Q: The target is the head decoration protein from Phyllobacteriaceae, and its sequence is: MPVSTGSYTPGDMYLGNYPLAVRDITVVSGAGVLVRGTVIGQITSGLKYKTALTASADGSQVPRLILAEDVDATSGDVAAKAYCSGDFDAAKLTFGASITAAAFEAACDAADRPIFIKTLA
The starting binder is: SKRRTIQLYLEAEENGELEAFLDEDKPISPRMIEILEALGLEVDPDNMSKKERQAHFNFMMGVMAIMMNQ

The predicted pose of the binder on its target:
């Protein structure tokens, strides 16, 4: 049986034209399984993170950061790294429902966070 | 710009346009369209459900809180 021929290249989302920085964050218990590259927002109460979804009303609807590693927060809070600056390929990010690359970039600009989202030709 | 978006937001609130946006039977004002598009949201002024309007509203309120708290 042939194995999957797909390949995964870590770091493909980072384009390298702006300094990359990470910070430590907590993914909230119950957020489920999040893959590296998931766009995350911060819950105002408690300052923990989950996938940014436009329909949320707890603060996390505003996309803030990009998850730097895979996380399974199904049954407990999980400490993780998230990118807080850099330029990124929009096609390599994972967006929650109704969150677009344009909306993510607008939210970062509103917060003066140096995350830039590019669409490669 | 941030300043223009904040100005439009305050004017929309003063004119009742934020409240009107949540009523699917009312038209979406040009100010609301400009605000939402400045925030990267797609607006279909003739075909937005109440659920879609609520989601756009929640997003806008979150971003405006950040923008205006700087």
């Amino acid at each position: 049986m042939p194995v999957s021929t797909g390949s995964y290249t870590p770091g493909d989302m980072y384009l390298g034209n702006y300094p990359l920085a990470v910070r430590d964050i907590t993914v909230v218990s119950g957020a489920g399984v999040l893959v590296r590259g998931t766009v995350i927002g911060q819950i105002t109460s408690g300052l923990k993170y989950k996938t940014a979804l436009t329909a949320s009303a707890d603060g996390s609807q505003v996309p803030r950061l990009i998850l730097a590693e895979d996380v399974d927060a199904t049954s407990g809070d999980v400490a993780a790294k998230a990118y807080c600056s850099g330029d990124f390929d929009a096609a390599k990010l994972t967006f929650g429902a109704s969150i677009t690359a344009a909306a993510f970039e607008a939210a970062c600009d509103a917060a003066d966070r140096p995350i830039f989202i590019k669409t490669l030709a | 710009s941030k300043r223009r978006t904040i100005q439009l937001y305050l004017e929309a609130e003063e004119n009742g346009e934020l409240e009107a946006f949540l009523d699917e039977d009312k038209p979406i004002s040009p100010r609301m369209i400009e605000i939402l598009e400045a925030l990267g949201l797609e607006v279909d002024p003739d075909n937005m459900s109440k659920k879609e309007r609520q989601a756009h509203f929640n997003f806008m309120m979150g971003v405006m809180a950040i923008m205006m708290n700087q």
All structures and effects here are computed: each verdict comes from how a structure prediction model scores the interface, and no experiment has confirmed any of them. The first round tries I66D. Ile66, on the binder's helix 4, packs against the target's Val62 and Ala111. What does an acid do there?

A: I66D is predicted to be hugely helpful, and it becomes the best design so far. Asp66 forms a salt bridge with the target's Arg64 and still packs on Ala111, while the binder's Val63 gains contact with the target's Ala107. The likely reason is charge: an acid answers an arginine that isoleucine could not.

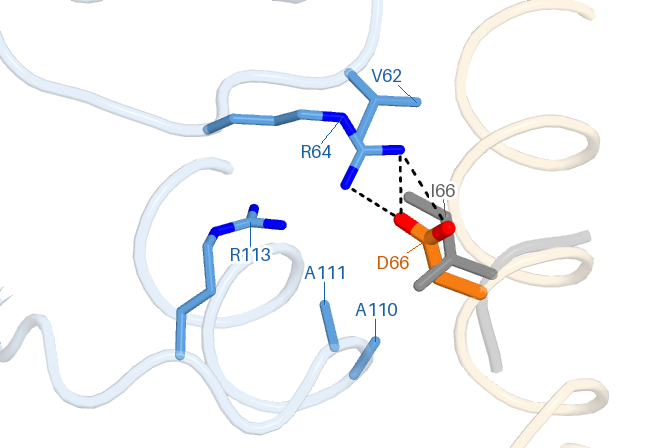
I66D, with the old side chain in gray, the new one in orange and target residues, including Val62, Arg64 and Ala111, in blue. Throughout, dashed lines are the polar contacts of just the one model drawn; a bond that most other predictions lack is treated as absent in the text.

Q: Next is N58T, also on helix 4. The side chain of Asn58 hydrogen-bonds to the backbone of the target's Ser56, and its own backbone hydrogen-bonds to Gln61. Can threonine replace it?

A: The mutation is predicted to be damaging, so Asn58 stays. Thr58 keeps the backbone bond to Gln61 but loses the side-chain bond to Ser56, and that loss probably explains the drop.

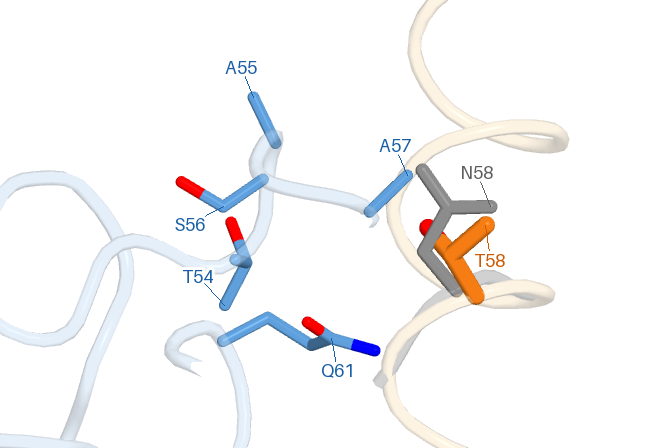
N58T beside the target's Ser56 and Gln61.

Q: What about N58S, at the same position and with the same two bonds at stake?

A: This one is predicted to be tolerated, with about the same result as before, and the best design so far is unchanged. Ser58 keeps both bonds and adds one from its side chain to Gln61. A small polar side chain that still reaches Ser56 seems to be enough, though the extra bond brings no clear gain.

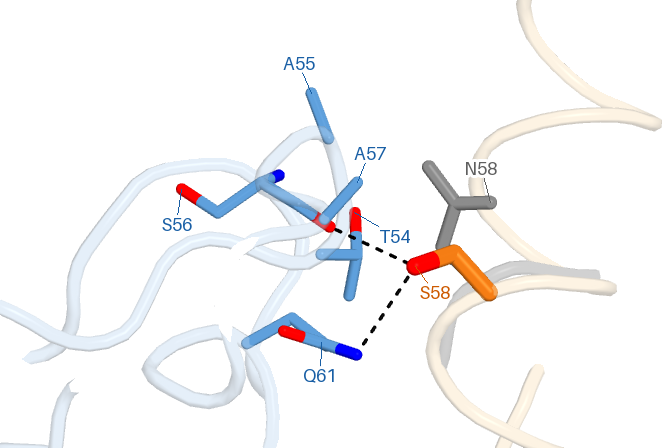
N58S beside the target's Ser56 and Gln61.

Q: L39F moves to helix 3. Leu39 only grazes the target's Ala102, Ala103 and Ala106. Does a larger aromatic side chain help?

A: No: L39F is predicted to be severely harmful and is dropped. Phe39 makes the same light touches, and the binder's Phe59 even gains contact with Gln61. The contacts don't explain the result.

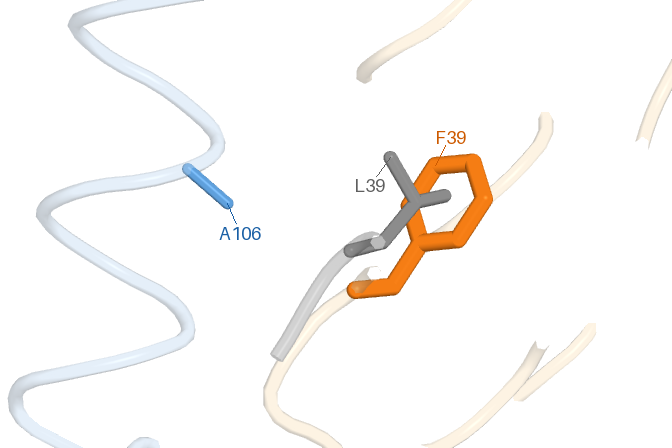
L39F near the target's Ala106.

Q: Now three mutations together: G40M, N58L and V63I. Gly40, in a loop, hydrogen-bonds through its backbone to the target's Thr100. Asn58 has its bonds to Ser56 and Gln61, and Val63 packs on Val62 and Ala107.

A: The trio is predicted to be very damaging, and the best design so far stands. The model no longer settles on a reliable binding arrangement, so new contacts can't be read. Leucine cannot make asparagine's side-chain hydrogen bond, which may contribute, but the round doesn't separate the three changes.

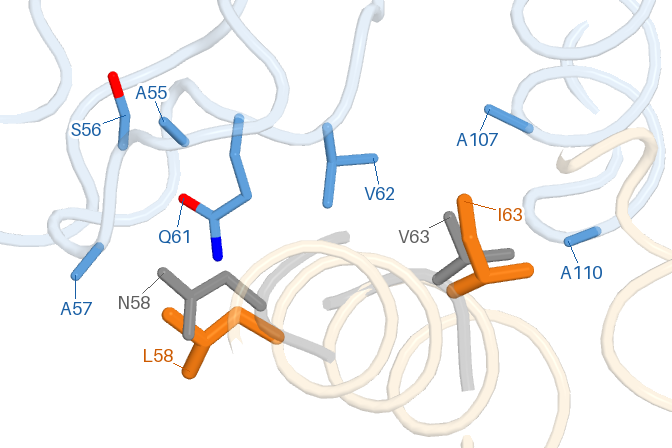
N58L and V63I near the target's Ser56, Gln61, Val62 and Ala107.

Q: V63F tests position 63 alone. Val63 packs on the target's Val62 and Ala107. Would a big aromatic ring cover more?

A: V63F is predicted to be harmful by a wide margin, and valine is kept. Again the predicted complex is too uncertain to give contacts. Phenylalanine is much bulkier than valine, so a lack of room is a fair guess.

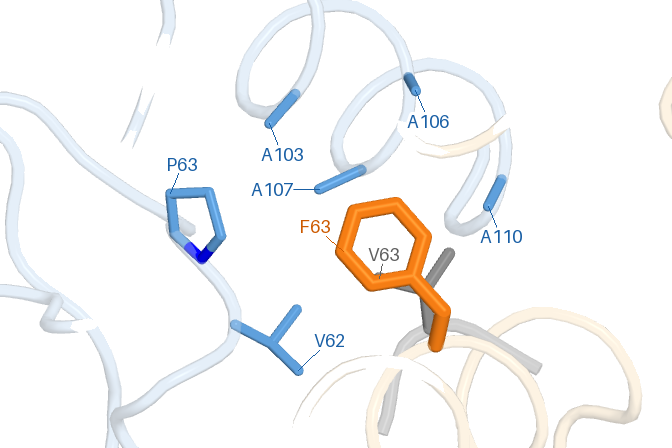
V63F near the target's Val62 and Ala107.

Q: V43I changes a loop residue. Val43 has no lasting contact with the target. Does one extra carbon matter?

A: It is predicted to be harmless, with hardly any change either way, and the best design so far keeps Val43. Ile43 doesn't make a lasting contact either, which fits the flat result.

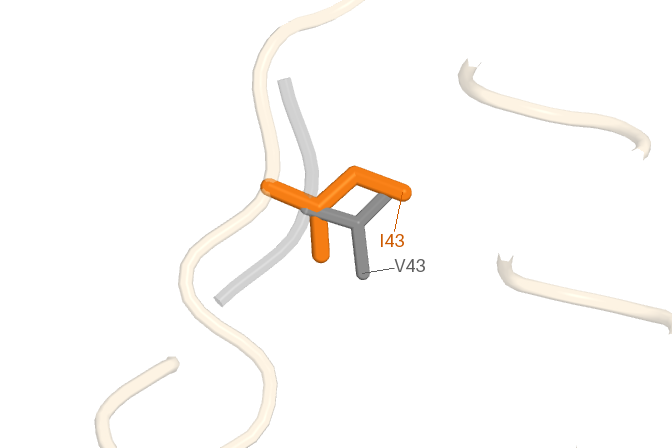
V43I, with no target residue close enough to be drawn.

Q: Another trio: G40L, A55S and M67Y. Gly40 has its backbone bond to Thr100, the binder's Ala55 on helix 4 packs on the target's Thr54 and Ala55, and Met67 on the same helix packs on Ala110.

A: Together they are predicted to be strongly damaging, and none is carried forward. The model has no dependable placement for this variant. Both trios that put a large side chain in place of Gly40 fare badly, so bulk there is a suspect, but neither isolates it.

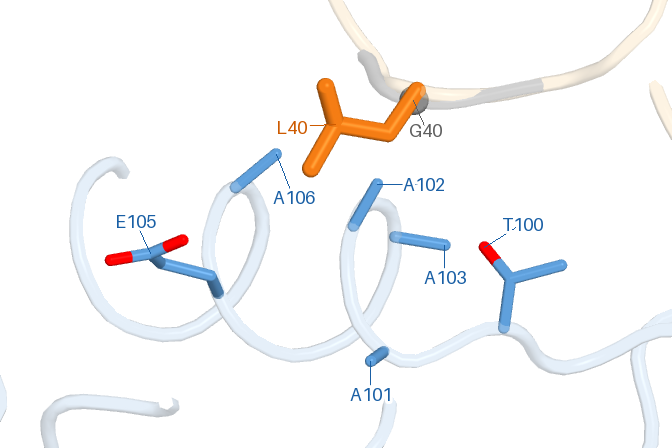
G40L laid onto the earlier design's pose, near the target's Thr100 and Ala103.

Q: Y9F, A65K and D66I come as a set. Tyr9 on helix 1 and Ala65 on helix 4 have no steady target contact. Asp66 holds the salt bridge with Arg64 and packs on Ala111.

A: The set is predicted to be harmful, and Asp66 remains in the best design so far. Ile66 still packs on Ala111 but has no salt bridge, while Phe9 and Lys65 touch nothing steadily. Losing the charge pair is the likeliest cause, in line with the first round, though the other two changes can't be ruled out.

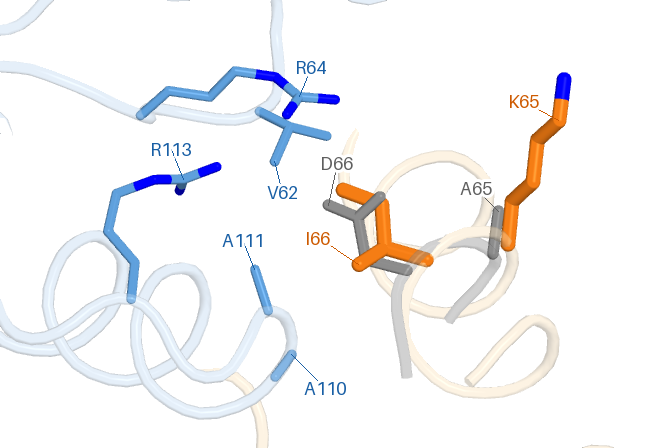
D66I and A65K near the target's Arg64 and Ala111.

Q: A55R puts a long, charged side chain on helix 4, where the binder's Ala55 packs on the target's Thr54 and Ala55. Is there space?

A: Apparently not: A55R is predicted to be profoundly damaging, and alanine stays. The binding arrangement becomes unreliable, so there are no contacts to compare. Arginine's size is the simplest explanation.

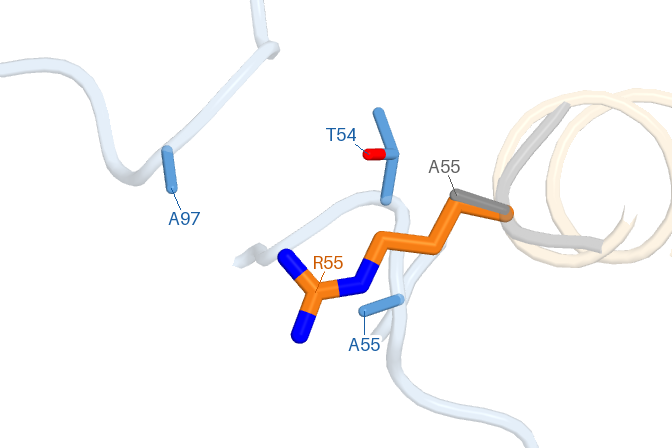
A55R laid onto the earlier design's pose, near the target's Thr54 and Ala55.

Q: L39V returns to helix 3, where Leu39 lightly touches Ala102, Ala103 and Ala106. Does a smaller greasy residue do?

A: L39V is predicted to be far from tolerated, a large loss, and Leu39 is kept. Val39 no longer reaches Ala102, and the binder's Ala55 loses its packing on the target's Ala55, though Phe59 gains Gln61. Such small shifts hardly account for so large a drop.

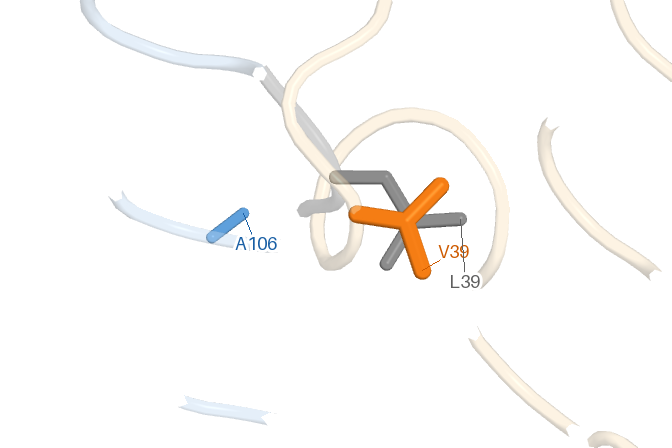
L39V near the target's Ala106.

Q: A55G removes the side chain at position 55 altogether. The binder's Ala55 packs on the target's Thr54 and Ala55. What happens without that methyl group?

A: A55G is predicted to be advantageous, a plain gain, and Gly55 joins Asp66 in the best design so far. Its contacts with Thr54 and Ala55 actually become lighter, so they don't explain the improvement. Relief from crowding is possible, and would agree with the arginine result.

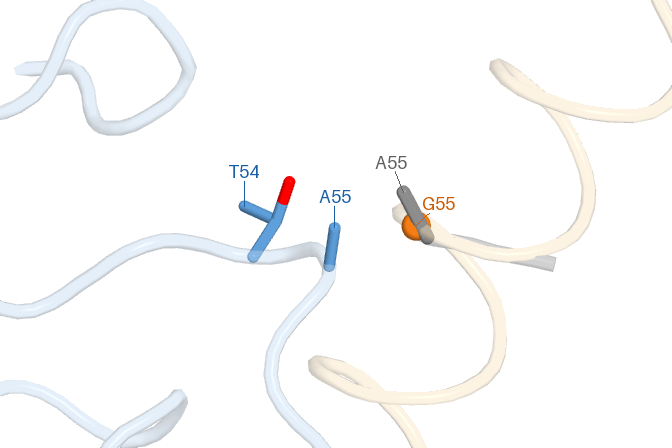
A55G beside the target's Thr54 and Ala55.

Q: M67Q swaps a greasy side chain for a polar one on helix 4. Met67 packs on the target's Ala110.

A: The mutation is predicted to be harmful, so methionine stays. Gln67 still packs on Ala110, and the binder's Lys2 even gains a salt bridge with Asp109. Polar glutamine may simply suit the alanine surface less well than methionine.

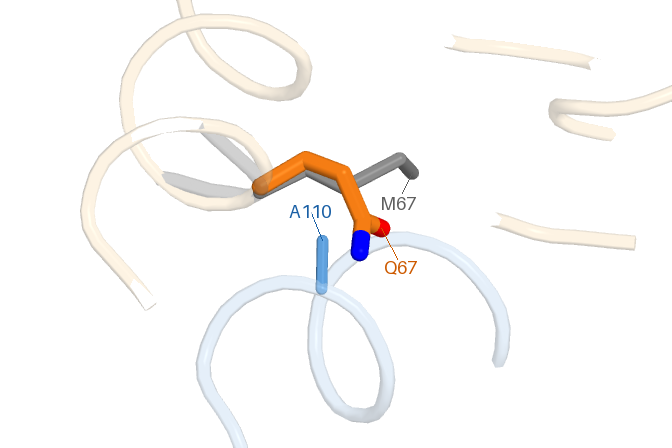
M67Q beside the target's Ala110.

Q: I6K, E13K and A65K add three lysines at once. Ile6 and Glu13 on helix 1 and Ala65 on helix 4 have no steady contact with the target.

A: As a group they are predicted to be helpful, a plain improvement, and all three enter the best design so far. None of the lysines gains a steady contact. Elsewhere, Lys2 gains a salt bridge with Asp109, and Gln70 a side-chain bond to the backbone of Ala110. Added positive charge may favor the acidic residues nearby, but the round doesn't show which lysine matters.

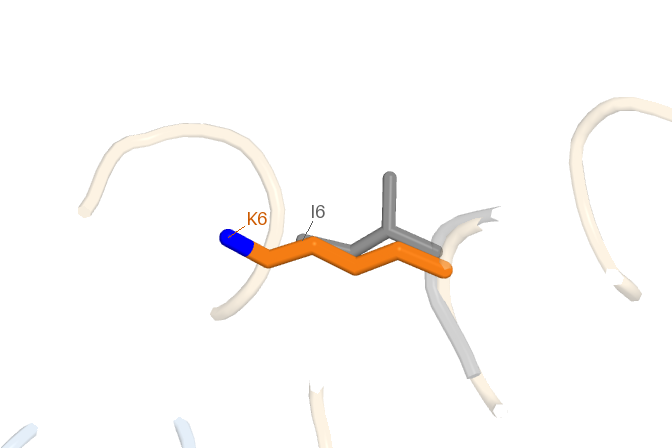
I6K, with no target residue close enough to be drawn.

Q: L41F changes a loop residue. Leu41 lightly touches the target's Thr54, Ser98 and Ala103. Does an aromatic ring gain ground?

A: It is predicted to be tolerated, leaving the result about level, and Leu41 stays. Phe41 packs more firmly on Thr54 and Ala103, but Asp66 loses contact with Ala110. Gain and loss may roughly cancel.

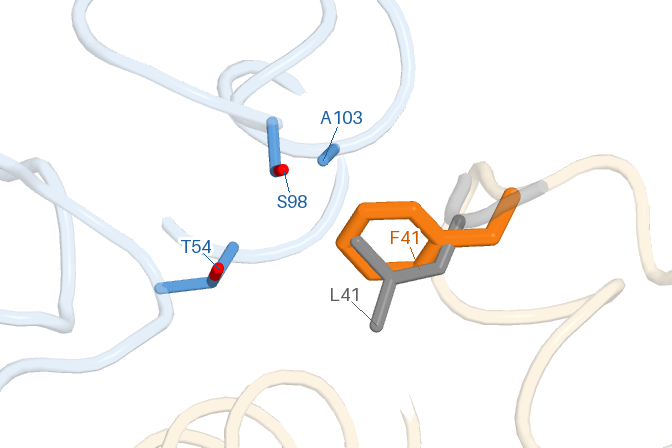
L41F beside the target's Thr54, Ser98 and Ala103.

Q: L39T, F59L and M67R come together. Leu39 makes its light alanine touches, Phe59 on helix 4 packs on Thr54, Pro63, Ile99 and Ala103, and Met67 packs on Ala110.

A: The combination is predicted to be deeply harmful and is dropped. Thr39 keeps the light touches, but Leu59 loses Pro63 and Ile99. Arg67 forms a salt bridge with Asp109, while Lys2 loses its contacts with both Asp109 and Asp112. Two positive side chains may be competing for the same acid, though the blame can't be divided among the three mutations.

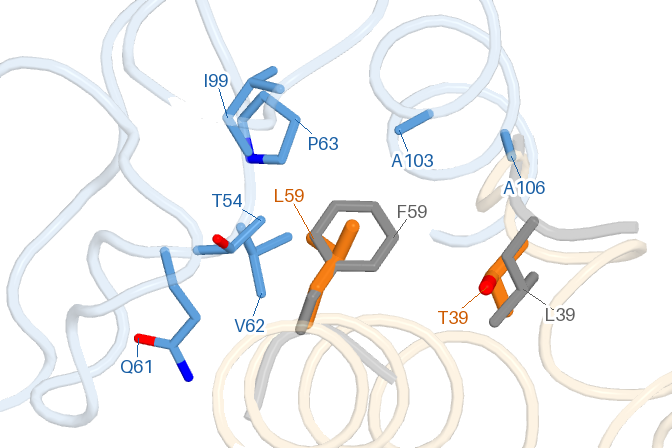
F59L and L39T near the target's Pro63, Ile99, Ala103 and Ala106.

Q: L39M tries a flexible greasy side chain of similar size where Leu39 grazes Ala102, Ala103 and Ala106.

A: L39M is predicted to be very damaging, and leucine is retained. Met39 makes the same light touches, and the only listed loss is Asp66's contact with Ala110. The contacts leave most of this drop unexplained.

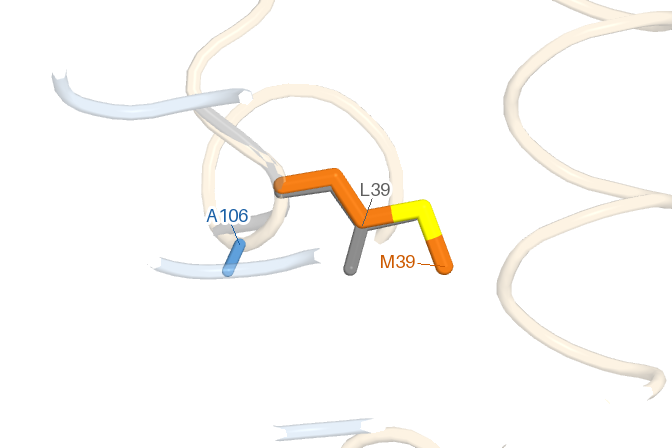
L39M near the target's Ala106.

Q: Which design is the overall best, then?

A: It is the one carrying I66D, A55G, I6K, E13K and A65K, predicted to be far better than the start: SKRRTKQLYLEAKENGELEAFLDEDKPISPRMIEILEALGLEVDPDNMSKKERQGHFNFMMGVMKDMMNQ

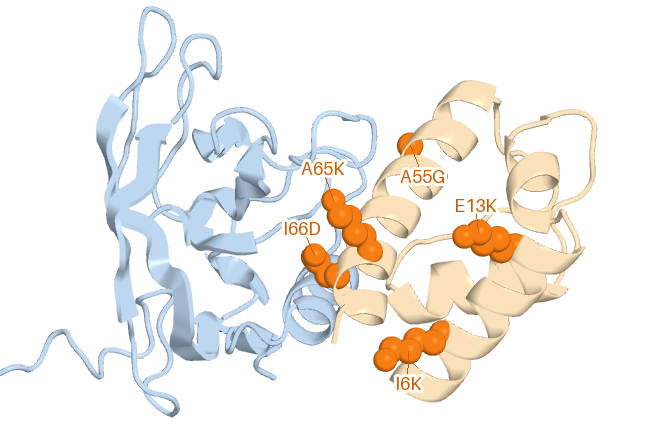
The whole final complex, with the target pale blue, the binder pale orange and the side chains that differ from the start shown as orange spheres.

Q: What does this target want from a binder?

A: The predictions favor an acid at position 66, facing the target's Arg64. Position 58 needs a small polar side chain that can bond to the backbone around Ser56: asparagine and serine serve, threonine does worse. Position 55 favors glycine, and arginine there should be avoided.

Greasy contacts matter too. Val63 packs on Val62 and Ala107, and phenylalanine is a poor replacement. Met67 suits Ala110 better than glutamine does. Phe59 spans Thr54, Pro63, Ile99 and Ala103, and looks worth keeping, though it was changed only alongside others. Leu39 is best left alone: phenylalanine, valine and methionine each cost a great deal, for reasons the contacts don't show.

Gly40 bonds to Thr100 through its backbone, and bulky replacements are best avoided, with the caution that they appeared only in combinations. At the edge, Lys2 pairs with Asp109 and Asp112, and Gln70 bonds to Ala110's backbone; neither was varied. Extra lysines away from the contacts are favored as a set, while positions 41 and 43 accept a larger greasy residue without clear benefit.